Engineer: The target is bacterial glycine cleavage system H protein: MAQYEIPQGLYYTRDHAWVKVEGNTIRIGITDFMQKLAGEITFIRIPRVGKTLAAGATLSSIQSGKWAGKIQVPLAGKVLAVNSELPGNPKLLNSDSYGAGWICVMEPDNLAAGLQDLIHGDDADKFFTEEHAKFAKPE

The starting antibody Fv, with its heavy chain (HC) and light chain (LC) each numbered sequentially, is: VH: EVQLVQSGAEVKKPGSSVKVSCKASGYTSDVGIIHWVRQAPGQGLEWIGEILIYFGWVKYNQKFKDRATLTVDKSTSTAYMELSSLRSEDTAVYYCARSGVRKEERVLKVWGQGTLVTVSS VL: DIQMTQSPSSVSASVGDRVTITCKASQSIGINLAWYQQKPGKSPKLLIYKAGTLGSGVPSRFSDSGSGTDFTLTISSLQPEDFATYFCQQNYESPWTFGGGTKVEIK

The predicted pose of the binder on its target:
Amino acid sequence: MAQYEIPQGLYYTRDHAWVKVEGNTIRIGITDFMQKLAGEITFIRIPRVGKTLAAGATLSSIQSGKWAGKIQVPLAGKVLAVNSELPGNPKLLNSDSYGAGWICVMEPDNLAAGLQDLIHGDDADKFFTEEHAKFAKPE
Amino acid sequence: EVQLVQSGAEVKKPGSSVKVSCKASGYTSDVGIIHWVRQAPGQGLEWIGEILIYFGWVKYNQKFKDRATLTVDKSTSTAYMELSSLRSEDTAVYYCARSGVRKEERVLKVWGQGTLVTVSS
Amino acid sequence: DIQMTQSPSSVSASVGDRVTITCKASQSIGINLAWYQQKPGKSPKLLIYKAGTLGSGVPSRFSDSGSGTDFTLTISSLQPEDFATYFCQQNYESPWTFGGGTKVEIK
């Protein structure tokens, strides 16, 4: 049984970004799995509105007491909106990763094509089960 | 089993940079951690930092934070350590080593052969 | 940073001798200590971690004791292949730190 929240109706990348489709746009954040692994997040650099980003490019940089890392763009597109609360309160990524911890809204270059490469539905349940197993097993 | 093979020895001038590679071969999990440790001639071991292979997340010894950069290329199973603004005091053998992710497995079980970096005028 | 103080810095001993190496941490680290062996020109090799867990292929003549701040590595009957330098290392908190090493020389 997974100890992490896995909301229904979302798409996911293997790098633990979540994607919520909102009409012609997508909302992006990090999974509960990722925020728990990262620990308490103390810094995030959010993207600028109007910027065009390629899939796999850096969406954001994050830091915690434990790690420093980057969050990758899930779909190529243009940044339409950003969560301006995050730089002043990066703990929202920990406390409400699927809600108030959202990072940005994008207009994707090709929504339908981009979603085909993402994990959702029953594949998401399998993915998170496998992810939990990878980090739970002793080496 | 797992082996870590590092790039060859380097001779560098002060002020330059060096990038050491560490390629994993044999059976490996992509959820391990690669650590970098150096040893100056006739001296002990100094931990530089670590990289979580799966996400590319890093943690640095504060002493090196501004000069060291750790990266990983998962497609080639190769980790990299770059050290900039080199000084003669940076002359050392640089090792990569692998640990598990879980707290009880955070020990340096597998070591690379070492890469001698010599910084001289 | 946690300072790891290792003693002695060197020891000369004969084959069959019992050799004891000590390591002190500047603060409690529980059992979060590892011992490594390094032969000249070679990379370190894991010997023992988590208070008594032997690394792969490590002979039973190697043992450790201690918790908190005071730790000991013991070689119960020194063999010719045990000529090496030994390091302790705390893995309790970043940055990981090592003792200064103990060189074991065979007479």

Analyst: All structures and outcomes here are computed predictions, not laboratory measurements.

Engineer: What happens with HC Y54R and K103E?

Analyst: The pair is predicted to be beneficial and becomes the working design. In CDR-H2, HC Y54 hydrogen-bonds to target E131. Arginine makes that a salt bridge, still lies against target F135, and adds a hydrogen bond to the target's R14 backbone. Charge pairing plausibly outweighs repulsion from nearby target K134. HC position 103 has no stable contact either way, though its contribution cannot be excluded.

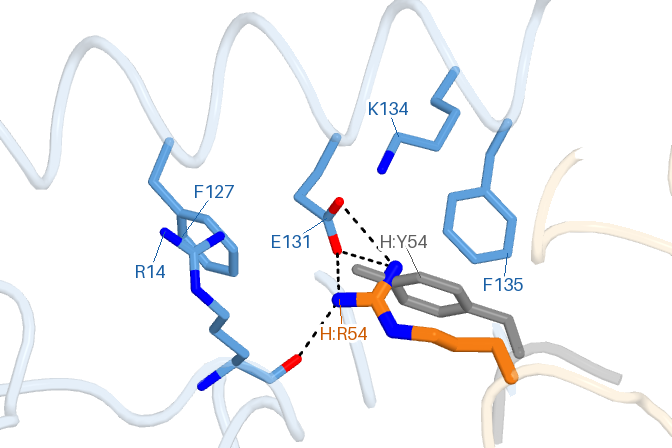
HC Y54R is shown near target R14, E131, K134 and F135, with the old side chain gray, the new one orange and target residues blue. These views use one predicted model apiece and draw its polar contacts as dashes; the description keeps to bonds found in a majority of the models.

Engineer: How about HC W57L, K59E and E105D?

Analyst: That is a large predicted loss. HC W57 spreads its ring across target M34, L37, A38, W67 and G69, whereas leucine reaches only M34 and W67. HC E59 gives up lysine's hydrogen bond to the target's G65 backbone, while HC D105 gains one to target E139. Poorer hydrophobic coverage is a likely cause.

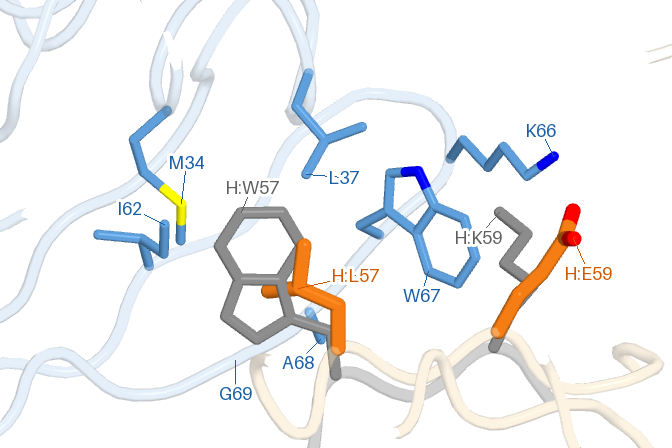
HC W57L and K59E appear with target M34, L37, K66 and W67.

Engineer: And HC V31R with R102E?

Analyst: The calculation strongly disfavors it. HC R31, in CDR-H1, hydrogen-bonds to the backbone of target K134 and K137 but loses valine's contact with F135. In CDR-H3, HC E102 only grazes target F135, surrendering arginine's hold on target A136 and P138. The new polar contacts apparently fail to compensate.

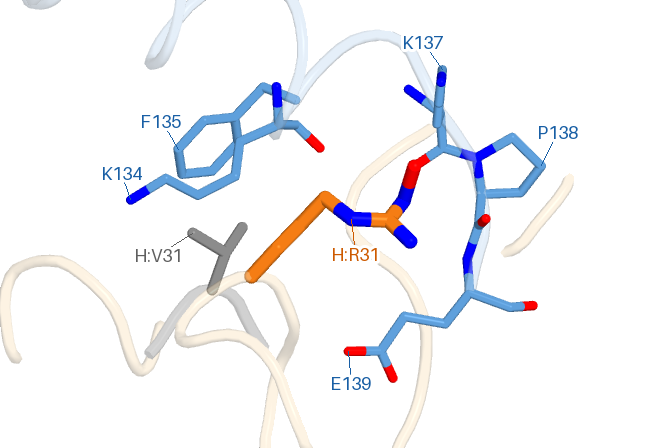
HC V31R is drawn beside target K134, F135, K137 and E139.

Engineer: What do HC V31A and S99R do?

Analyst: They bring a predicted gain, and both are carried forward. Alanine keeps valine's contacts with target K134 and F135, while HC position 99 hardly reaches target E139 before or after. Elsewhere, HC W57 picks up target I62 and a hydrogen bond to the K70 backbone. A smaller residue at HC position 31 may let the loops settle more closely.

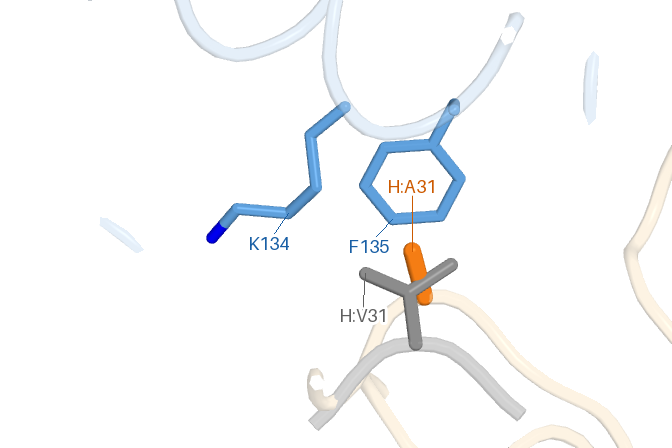
HC V31A sits beside target K134 and F135.

Engineer: What about HC S29D, I33V and L52V?

Analyst: This mutant is expected to be a much weaker binder. HC I33 and L52 both rest against target W67. Valine keeps that contact at 52 but loses it at 33, and HC W57 loses its bond to target K70. HC position 29 stays peripheral. Shorter side chains probably support the target's tryptophan less well.

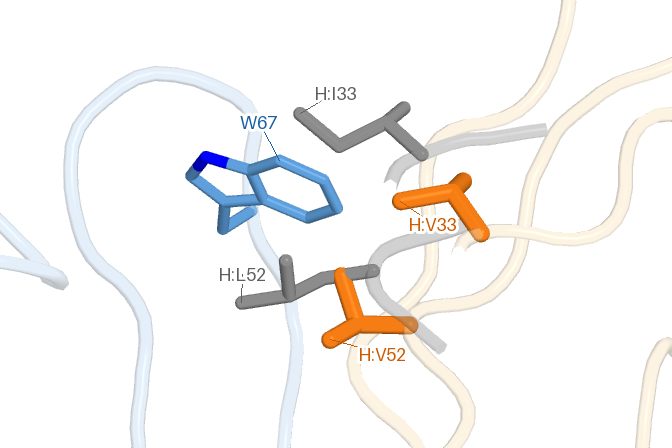
HC L52V and I33V are shown with target W67.

Engineer: How do HC R54K, V58T and R99S fare?

Analyst: They are favored by the calculation, so this is the new working design. HC K54 retains the salt bridge to target E131. It drops the hydrogen bond to target R14 but also escapes that residue's positive charge, which may help. HC T58 preserves the main-chain bond to target A68, the restored HC S99 remains marginal, and HC F55 gains target F33.

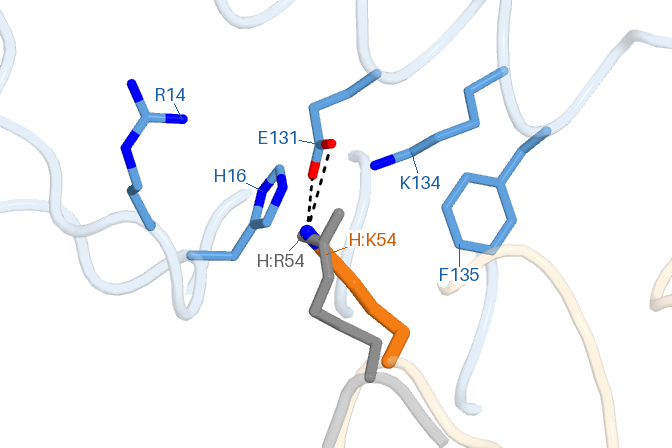
HC R54K appears among target R14, E131, K134 and F135.

Engineer: And HC I51P with L52Y?

Analyst: The pair is predicted to be highly deleterious. No reliable bound arrangement emerges, so new contacts cannot explain it. Beforehand, HC L52 lies against target W67 and HC I51 only skims it. Proline might distort the backbone, or tyrosine might crowd the site.

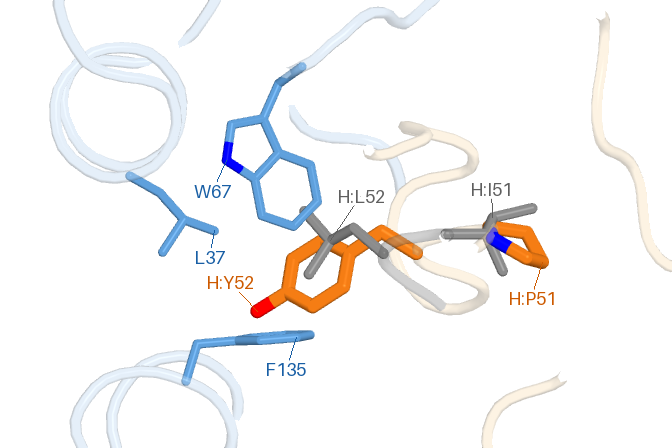
HC L52Y and I51P are drawn with target L37, W67 and F135.

Engineer: What comes of HC K54T and G100I?

Analyst: A large loss is predicted. Threonine still meets target F135 but, being short and uncharged, cannot form the salt bridge to E131. HC I100 loses the hydrogen bond that glycine's backbone makes to target E139, perhaps because a branched residue restricts the loop. Either change could be responsible.

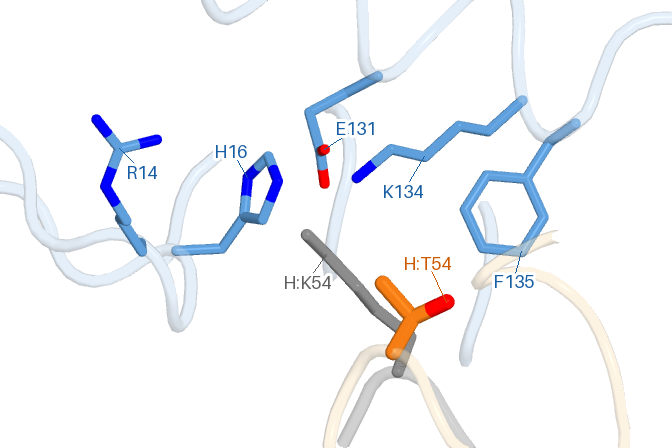
HC K54T is shown near target E131, K134 and F135.

Engineer: What about HC S29K, S99P and E105D?

Analyst: This mutant is strongly disfavored by the calculation, and its placement is too uncertain to read contacts from. In the working design, HC S29 touches target K134, HC E105 holds target P138 and E139, and HC S99 is marginal. Lysine could repel target K134, and proline could reshape CDR-H3, but both ideas are conjecture.

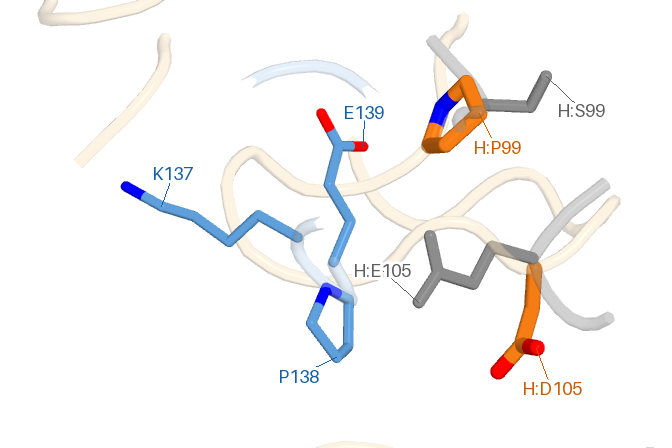
HC E105D and S99P are overlaid on the earlier design's pose beside target K137, P138 and E139.

Engineer: How does HC V101F with K109R compare?

Analyst: It is expected to be a weaker binder. Phenylalanine keeps valine's contact with target F135 and adds L37. However, HC R109 loses lysine's hydrogen bond to the target's E139 backbone, and HC G100 loses its bond to that residue too. Extra hydrophobic contact seems a poor trade for anchoring the target's tail.

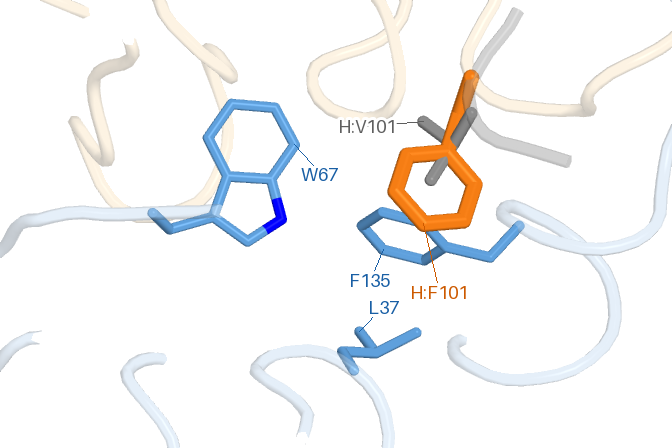
HC V101F appears with target L37, W67 and F135.

Engineer: And HC A31V with K54Y?

Analyst: Restoring these starting residues is predicted to be deleterious. Valine touches target K134 and F135 just as alanine does, but tyrosine offers target E131 a hydrogen bond in place of a salt bridge. HC D30 also loses its salt bridge to target K134. This suggests that charge pairing along the target helix matters.

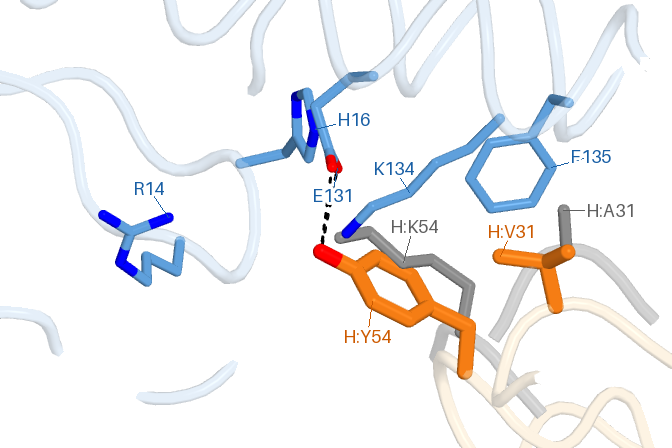
HC K54Y and A31V are drawn near target E131, K134 and F135.

Engineer: What do HC S29I and L52F give?

Analyst: They give a large predicted loss. HC F52 reaches beyond target W67 to L37 and F135, while HC I29 loses serine's contact with target K134. HC F55, K59 and G100 also let go of target F33, W67 and E139, respectively. The larger ring may gain its contacts by displacing its neighbors.

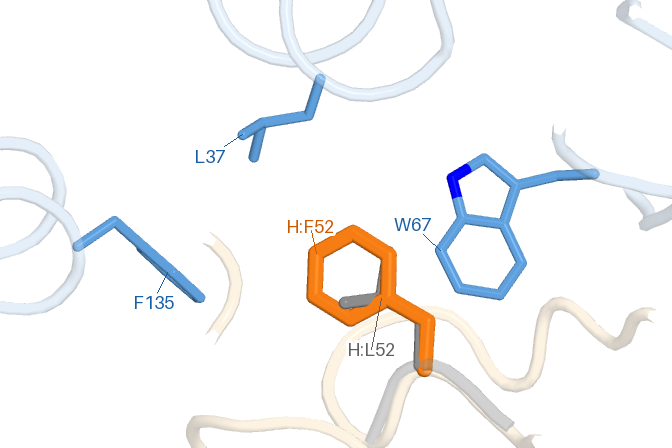
HC L52F is shown among target L37, W67 and F135.

Engineer: How about HC Y27D and R102V?

Analyst: The pair is predicted to be neutral, so the working design stays. HC D27 loses only a glancing contact with target K137. Valine gives up arginine's packing and backbone hydrogen bond at target A136, and several contacts elsewhere disappear. The contacts do not explain this tolerance, but HC R102 appears replaceable here.

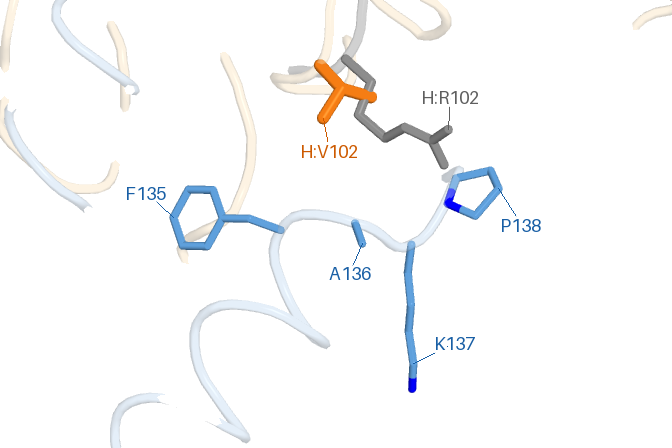
HC R102V appears beside target F135, A136, K137 and P138.

Engineer: And HC F55S with R102W?

Analyst: A much weaker binder is expected, with no dependable model of the complex. HC F55 ordinarily nestles against target H16, F33, M34 and L37, a largely hydrophobic patch that serine could hardly fill. Bulky tryptophan near target A136 may also contribute.

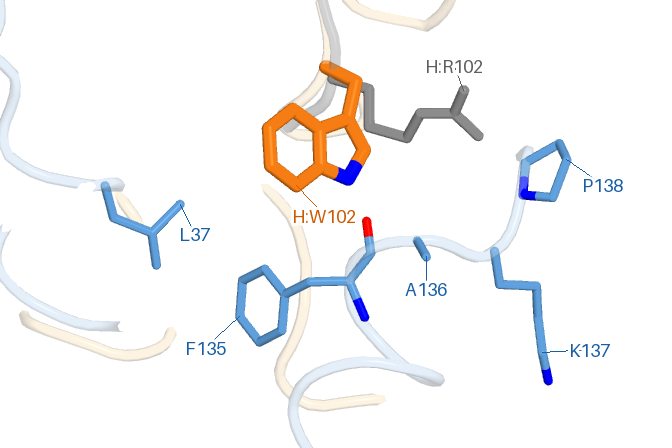
HC R102W is overlaid on the earlier design's pose near target F135, A136 and P138.

Engineer: What happens with HC I33R and L52F?

Analyst: The calculation heavily disfavors them and finds no convincing placement. Both original residues contact target W67, so a charge and a larger ring might disrupt that snug, nonpolar site.

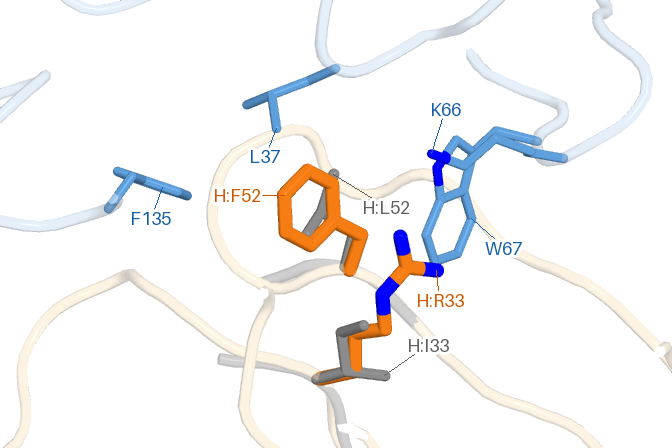
HC L52F and I33R are overlaid on the earlier design's pose with target L37, K66, W67 and F135.

Engineer: Which design is best overall?

Analyst: The working design, carrying HC V31A, Y54K, V58T and K103E, is expected to be a much stronger binder than the start, and its interface is confidently predicted: VH: EVQLVQSGAEVKKPGSSVKVSCKASGYTSDAGIIHWVRQAPGQGLEWIGEILIKFGWTKYNQKFKDRATLTVDKSTSTAYMELSSLRSEDTAVYYCARSGVREEERVLKVWGQGTLVTVSS VL: DIQMTQSPSSVSASVGDRVTITCKASQSIGINLAWYQQKPGKSPKLLIYKAGTLGSGVPSRFSDSGSGTDFTLTISSLQPEDFATYFCQQNYESPWTFGGGTKVEIK

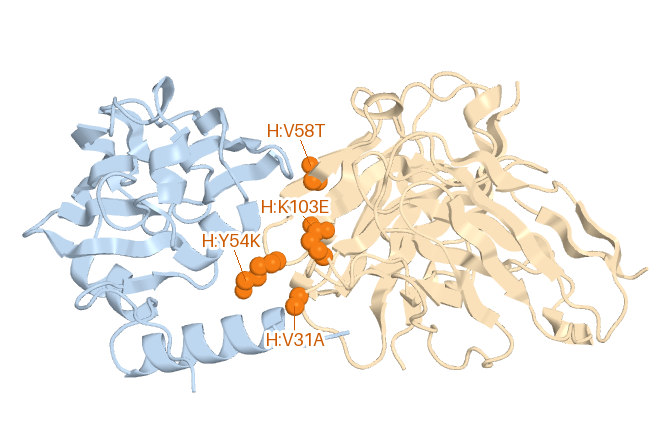
The whole final complex shows the target in pale blue and the binder in pale orange, with side chains that differ from the start as orange spheres.

Engineer: What does this target want from a binder?

Analyst: The predictions favor an interface carried by HC, with no steady LC contacts. Aromatic HC F55 and W57 cover the hydrophobic surface around target M34 and L37, while medium-sized aliphatic HC I33 and L52 support target W67. HC T58 and K59 hydrogen-bond to the neighboring target backbone.

Along the target's E131 to F135 helix, they favor a positive residue at HC position 54, a small one at 31, and HC D30 opposite target K134. HC R98, G100, E105 and K109 secure the terminal target E139 through polar contacts.

They disfavor mutants that shrink the aromatic pair, resize HC position 33 or 52, put proline at HC position 51 or 99, or remove the charge at HC position 54. Since the changes come in groups, each single-position preference remains an inference.